User: The surface this nanobody covers on C-X-C motif chemokine 3-like takes in a loop, the adjoining bit of helix and nearby strands.

Target sequence: MNCKLQIATLLALILVCAHFPEASAVPRCLCLNFIERVPKKFVKDFLIIPKSSHCTKTQIILTISKGSRVMEACLNSELDQGMELITCWNRINHDIGRKEECIRPRRTRTPK

Starting binder: EVQLVESGGGLVQPGGSLRLSCAASRFHILLRNMYWVRQAPGKGLEWVSEIDAEDDEAKYPDSVKGRFTISRDNAKNTLYLQMNSLRPEDTAVYYCAASRGYSPGRPSLSSIGYRGQGTLVTVSS

Co-folded model of the target and the binder:
């Protein structure tokens, strides 16, 4: 049944459209497994995906280059390295042109 | 879903050699400190090799140094342990293990996040 409006009952049509479970796939988080920390010198880029209705954790997807290999890895957003990256990303107001400030160490890490 | 699968164990005479393999799936071994650990009958776990995620430095305890060599093939996502000049005291179940992430410093059993099912090595006449 398509979602074209039958003119008689607007409320019934809304309920019928709401009961169309046509979705063949359940939305999933992109990150299924996490790494707690990676050597910073291998990080080339990052993507931070905010929480959503189907992914209750912030997802950090790193682009990693080690030797001749380029790969992606999901960094745990709730541990030190991930939280530092999120903090930096927020500080630069999500400005893509300033990502390098968050990727390269700019100063000696404070003792922790 | 993460799996580490060891192979290559068996019975070998003293002085012999074996090569253990560990195939990893669902994560990249080159981003983690990787380990071989062993458990001899009636004993606790003992680390016998580590390869560092940052610089690929291999580390060994004195009990196996010079006889065992850890290596990895990043294209196959596989870890190896070459064991030479085997002794009866090397008899153990050998486990491939991965850290939860990169951690600089000395090998530590507490940093292990994943471990395979093990492969038995028996060194006996």
């Amino acid at each position: 049944m398509n979602c074209k409006l039958q003119i008689a009952t607007l409320l019934a049509l809304i309920l019928v459209c709401a009961h169309f479970p046509e979705a063949s796939a359940v939305p999933r988080c992109l990150c299924l497994n996490f790494i707690e920390r990676v050597p910073k010198k291998f990080v080339k880029d990052f993507l931070i995906i905010p929480k959503s209705s189907h992914c209750t954790k912030t997802q950090i997807i790193l682009t990693i280059s080690k030797g001749s290999r380029v790969m992606e890895a999901c960094l745990n957003s709730e541990l030190d390295q991930g939280m530092e990256l999120i903090t930096c990303w927020n500080r630069i107001n999500h400005d893509i042109g300033r990502k390098e400030e968050c990727i390269r160490p700019r100063r000696t890490r404070t003792p922790k | 879903e993460v799996q580490l699968v060891e192979s290559g164990g068996g019975l070998v005479q003293p002085g012999g050699s074996l090569r253990l393999s560990c195939a990893a799936s669902r994560f990249h071994i080159l981003l983690r400190n990787m380990y071989w650990v062993r458990q001899a009958p009636g004993k606790g776990l003992e680390w016998v090799s580590e390869i560092d995620a940052e610089d690929d430095e291999a580390k060994y305890p004195d009990s196996v140094k010079g006889r065992f060599t850890i290596s990895r093939d990043n294209a196959k996502n596989t870890l190896y342990l070459q064991m030479n000049s085997l002794r009866p005291e090397d008899t153990a179940v050998y486990y491939c293990a991965a850290s939860r992430g990169y951690s600089p410093g000395r090998p530590s059993l507490s940093s292990i996040g994943y471990r395979g099912q093990g492969t038995l090595v028996t060194v006996s006449s």

How do the two meet?

Reply: With each chain numbered sequentially, not by an antibody scheme, the binder's CDR3 follows the target loop from E36 to P39. CDR1 rests on the target's hydrophobic I35, I64 and M71 and reaches K66 and R69, while acidic CDR2 residues pair with target K41 and K66. All structures and binding changes here are computed, not measured.

User: How would A53P, in CDR2, change the binder's engagement with the target?

Reply: It is predicted to strengthen engagement greatly, and becomes the template for the next round. Proline keeps alanine's backbone hydrogen bond to target K66 and may steady the loop. Binder E54 gains a backbone hydrogen bond to target K41, binder L31 shifts from target M71 to I35, and binder L30 leaves target R69.

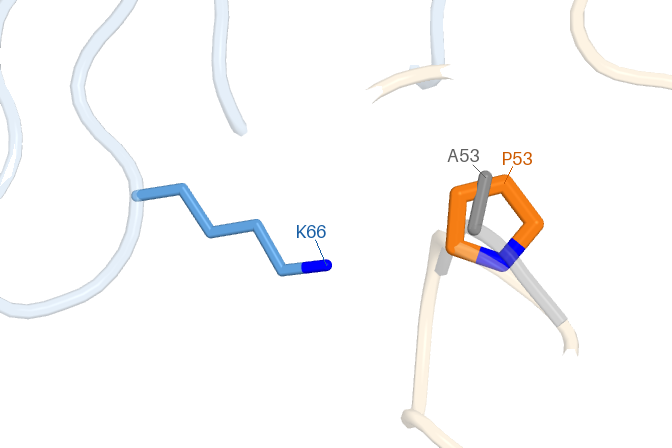
A53P beside target K66, with the old side chain gray, the new one orange and target residues blue. Dashes in these pictures mark polar contacts in a single prediction; only those that persist from model to model count as bonds in the text.

User: I only have budget for variants that improve binding. Does G101L with Y102W qualify?

Reply: It doesn't; predicted binding falls sharply. In the template's CDR3, G101 grazes target I35, E36 and R37, while Y102 lies against target R37, V38 and P39. The variant cannot be placed reliably. Larger side chains may crowd this loop, though neither edit can be blamed alone.

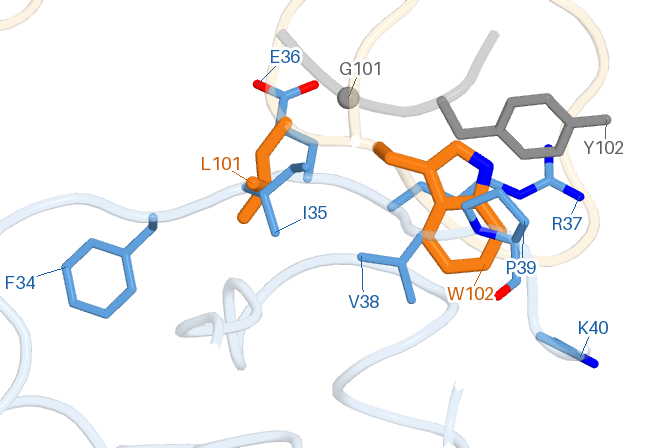
G101L and Y102W overlaid on the template's pose, along target F34 to K40.

User: Is the interaction likely to be reinforced by L31Y with Y102H?

Reply: No, it is predicted to be badly undermined. Binder L31 sits against target I35 and I64, and binder Y102 bonds backbone to backbone with target R37. No dependable structure emerges after the edits. Tyrosine could be too bulky for the hydrophobic patch, or histidine too polar for the loop.

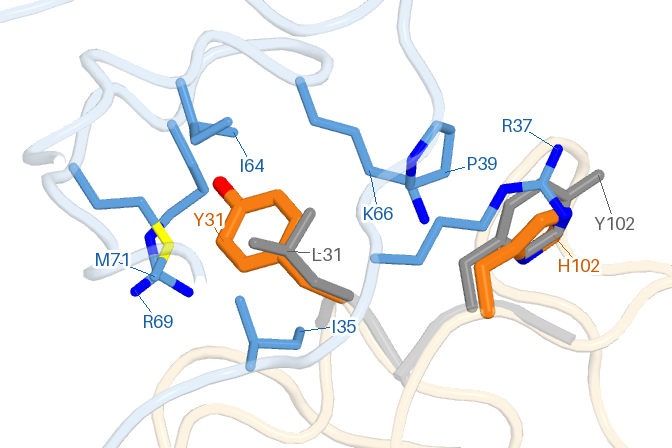
L31Y and Y102H overlaid on the template's pose, near target I35, R37, P39 and I64.

User: True or false: L30V with R100F would boost affinity.

Reply: False; predicted affinity goes down. V30 keeps leucine's contacts with target K66 and, like binder L31, picks up target M71. F100 keeps arginine's backbone bond and packing with target E36. The contacts don't explain the drop, but removing a positive charge near E36 may contribute.

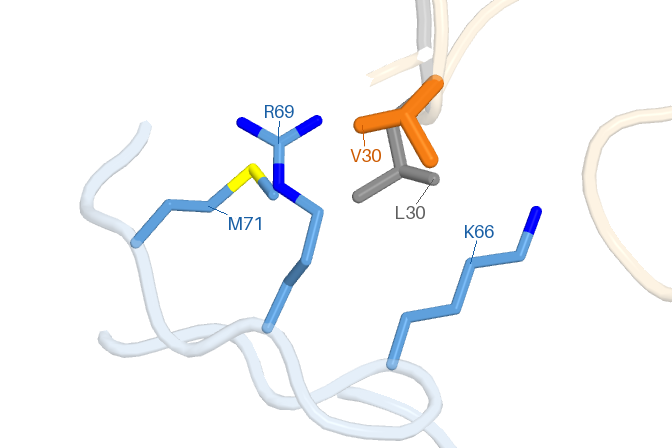
L30V with target K66, R69 and M71.

User: How would R100S alone change engagement?

Reply: It weakens modelled engagement. Serine also retains the backbone bond and packing with target E36, so I can only infer that arginine's length or charge suits this acidic neighbor better.

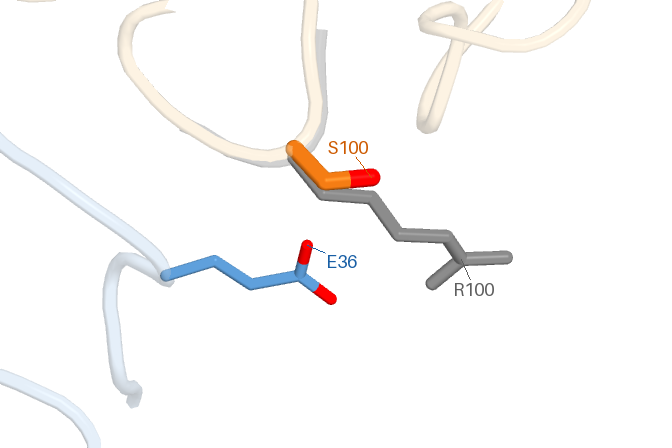
R100S beside target E36.

User: Does L30E with S103V earn a place in my budget?

Reply: It does; predicted binding goes up, and both edits join A53P in the template. E30 keeps the backbone bond to target K66 but trades packing there for R69 and M71, forming a salt bridge with R69. Binder L31 moves from target I35 to M71, and binder N74 now rests against target R69 instead of hydrogen bonding to it. Binder position 103 makes no lasting contact either way, so the salt bridge is the likelier cause, although this round doesn't isolate it.

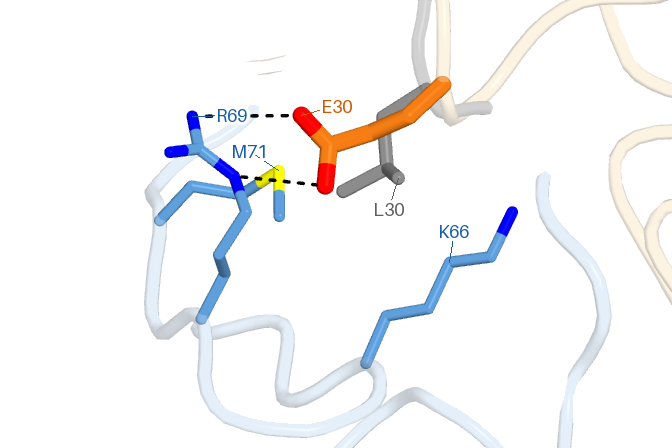
L30E among target K66, R69 and M71.

User: Is S111N likely to reinforce the interaction?

Reply: No, the prediction leaves it about as is. Neither side chain at this CDR3 position holds a contact with the target, and the template keeps serine.

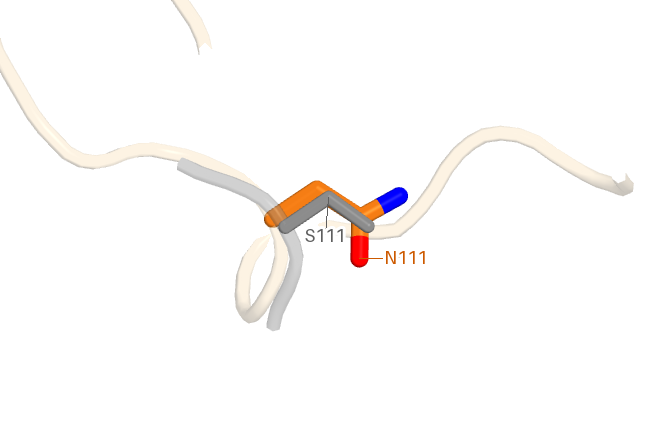
S111N, with no target residue near enough to draw.

User: True or false: Y102K would raise affinity.

Reply: False; computed affinity drops steeply. Lysine preserves the backbone bond to target R37 and packing on R37 and P39, but loses V38, even as binder E30 gains packing on target K66. A broad ring probably covers this loop better than a flexible chain that brings positive charge near R37.

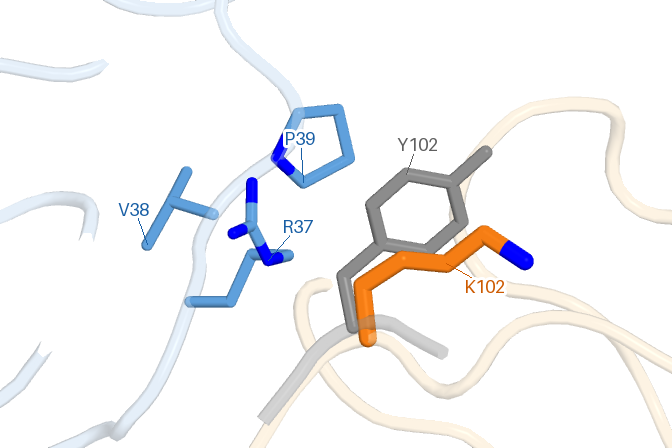
Y102K against target R37, V38 and P39.

User: What would E30S with R32E do to engagement?

Reply: It is predicted to weaken greatly, with no trustworthy placement of the binder. Serine cannot reproduce E30's salt bridge to target R69, and glutamate puts an acid where binder R32 leans on hydrophobic target I35. Either could be costly.

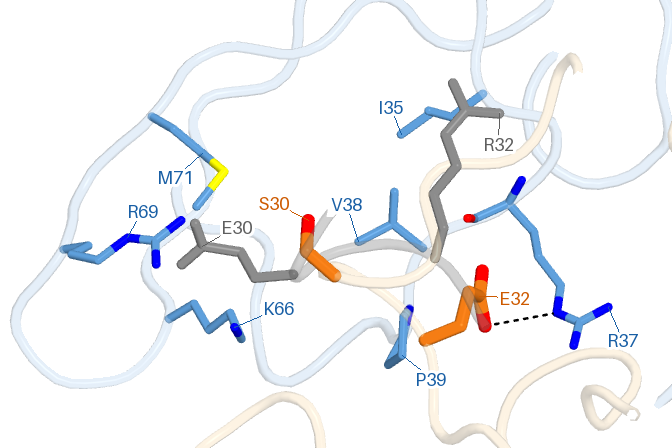
E30S and R32E near target I35, K66, R69 and M71.

User: Would E54S with Y102A qualify for my budget?

Reply: It wouldn't; expected binding is far lower. Binder E54 forms a salt bridge with target K41, and binder Y102 covers target R37 to P39. The variant's contacts are uncertain, but such short side chains presumably give up both the charge pair and much of the packing.

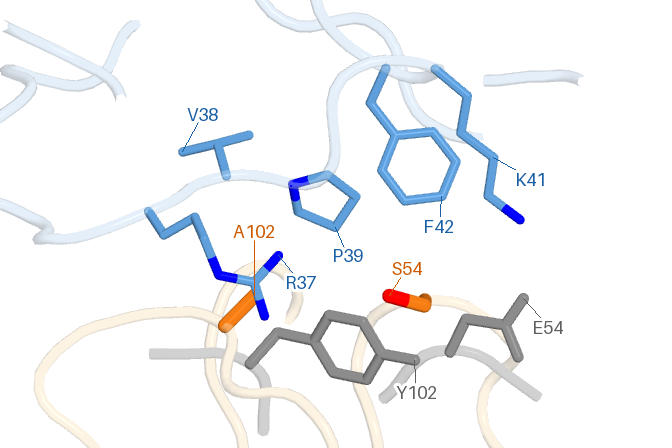
E54S and Y102A with target R37, V38, P39, K41 and F42.

User: Is E54I on its own likely to reinforce the interaction?

Reply: No, the modelled interaction is severely undermined. Isoleucine still touches target P39 but loses the salt bridge, backbone bond and packing with K41. Binder L31 regains target I35, which doesn't compensate. This suggests that the position needs an acid to partner the lysine.

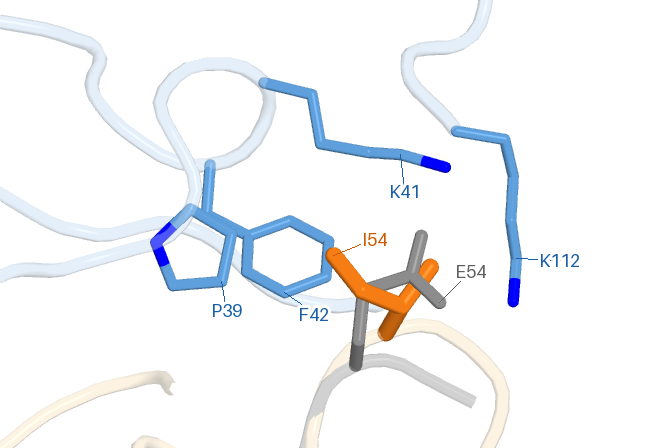
E54I near target P39, K41 and F42.

User: True or false: L31N with R32K would boost affinity.

Reply: False; predicted affinity is much lower. In the template, L31 contacts target I64 and M71, and R32 contacts target I35. The variant finds no convincing fit. A polar asparagine on that hydrophobic patch is a plausible cause, but lysine's share is unknown.

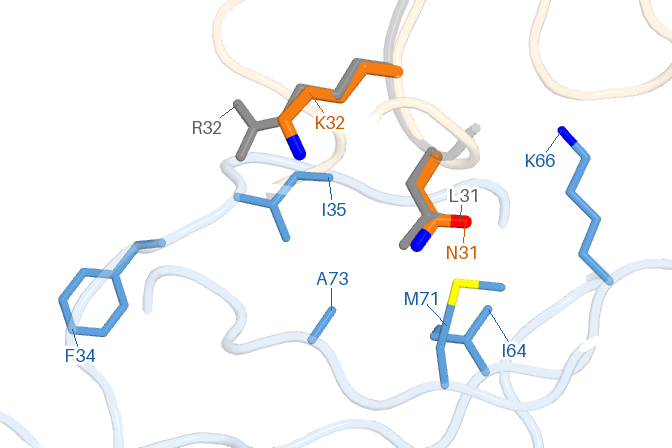
L31N and R32K overlaid on the template's pose, by target I35, I64 and M71.

User: How would G101D change engagement?

Reply: It greatly weakens predicted engagement, leaving the binder's position unresolved. Glycine only brushes target I35, E36 and R37. Aspartate may lack room, disfavor the backbone shape or be repelled by E36.

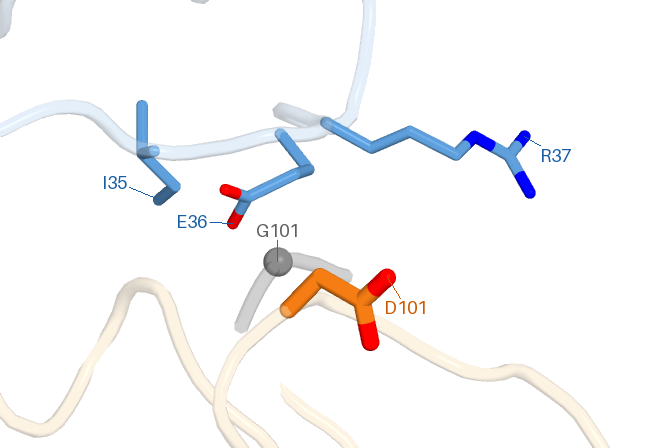
G101D beside target I35, E36 and R37.

User: Does E30R make the cut for my budget?

Reply: It doesn't; computed binding falls a long way, and no reliable arrangement appears. Glutamate pairs with target R69, whereas arginine would bring a positive charge near both R69 and K66. That supports the inference that charge matters here.

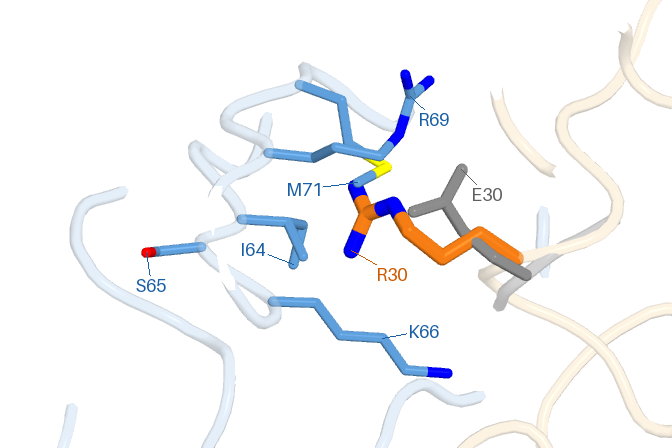
E30R overlaid on the template's pose, near target K66, R69 and M71.

User: Is the interaction likely to be reinforced by G101I?

Reply: No, it is predicted to suffer heavily. Glycine's light touch on target I35 to R37 again gives way to an uncertain complex. Since acidic and hydrophobic replacements both fare poorly, limited space or backbone geometry is a better explanation than charge.

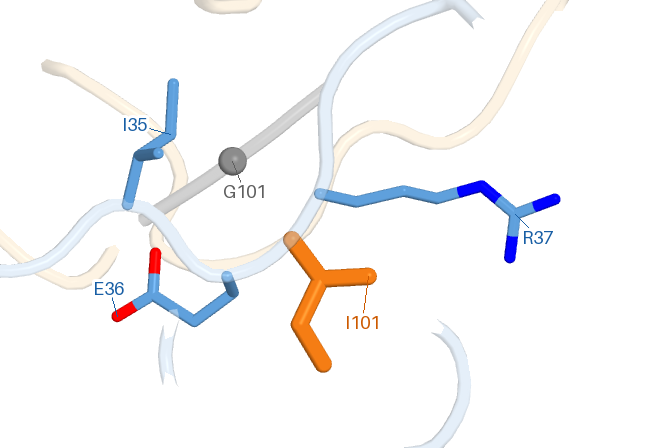
G101I alongside target I35, E36 and R37.

User: True or false: R32H would increase affinity.

Reply: True, predicted affinity goes up, and R32H enters the template. Histidine lies against target I35 as arginine does, while binder L31 adds I35 to its contacts with target I64 and M71. The compact ring may let the neighboring leucine settle across the patch.

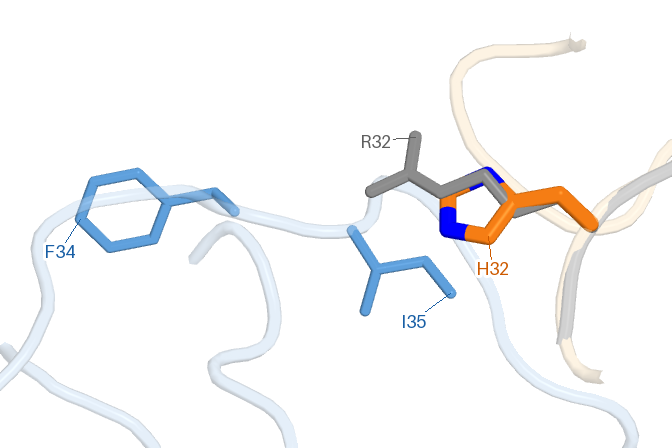
R32H next to target F34 and I35.

User: How would R100V alter engagement?

Reply: It weakens engagement in the prediction. Valine keeps the backbone bond and packing with target E36, but binder H28 loses a hydrogen bond to the backbone of target E72. As with serine and phenylalanine, the missing positive charge may matter.

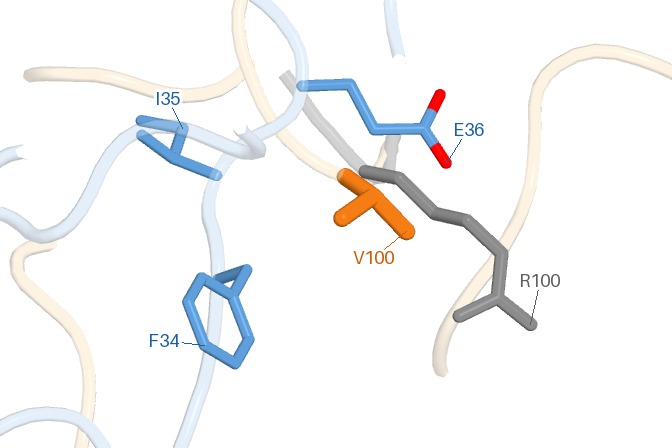
R100V with target F34, I35 and E36.

User: Is P53E worth a share of my budget?

Reply: It isn't; predicted binding declines sharply. Glutamate keeps the backbone bond to target K66 and even adds packing on target P39, so the contacts don't account for it. Losing proline's rigidity would fit alanine's poorer showing too.

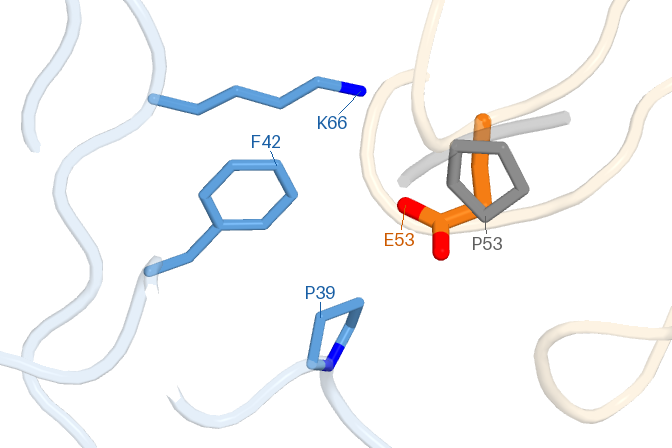
P53E among target P39, F42 and K66.

User: Is L31V with Y102F likely to reinforce the interaction?

Reply: No, it is expected to be undermined. The shorter V31 holds target I35 but loses I64 and M71, while F102 keeps tyrosine's contacts. Binder E30 gains packing on target K66, but binder E54 loses its packing and salt bridge with target K41. Valine's reach is a reasonable suspect, though the missing hydroxyl may also count.

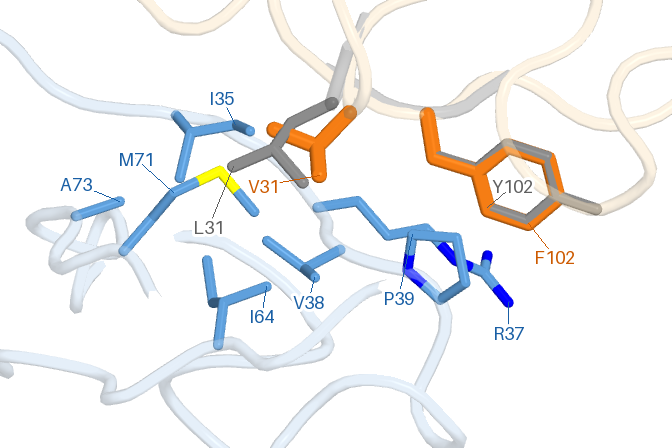
L31V and Y102F with target I35, R37, V38, P39, I64 and M71.

User: Which design comes out best overall?

Reply: The template carrying L30E, R32H, A53P and S103V. It is predicted to bind far better than the start, with a confidently modelled interface.

Its sequence: EVQLVESGGGLVQPGGSLRLSCAASRFHIELHNMYWVRQAPGKGLEWVSEIDPEDDEAKYPDSVKGRFTISRDNAKNTLYLQMNSLRPEDTAVYYCAASRGYVPGRPSLSSIGYRGQGTLVTVSS

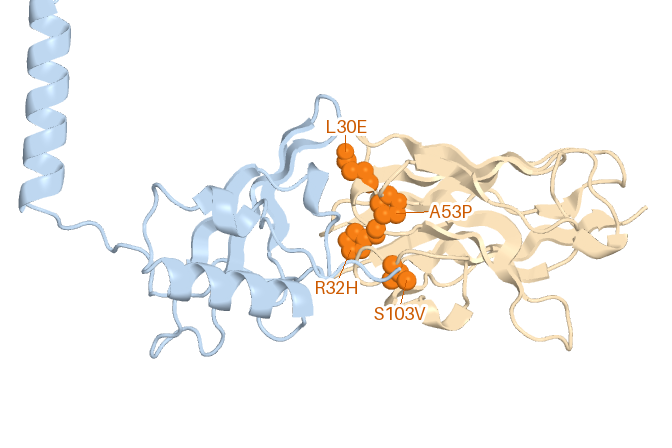
The whole final complex, with the target pale blue, the binder pale orange and side chains that differ from the start as orange spheres.

User: What does this target want from a binder?

Reply: The predictions favor acids facing its basic residues: binder E30 at target R69 and binder E54 at target K41. Binder D56 also pairs with target K66, though no edit tests it. For the target's I35, I64 and M71 patch, they favor leucine at binder position 31, with histidine beside it at 32. Proline is preferred at 53, probably for loop shape.

Along the target's E36 to P39 loop, they favor backbone pairing by binder R100 and Y102, with a long positive side chain at 100, glycine at 101 and tyrosine's ring at 102. They argue against adding a side chain at binder position 101, placing positive charge at 30 or 102, or removing the acid at 54. Less certainly, since those edits come in pairs, they also discourage replacing leucine at 31.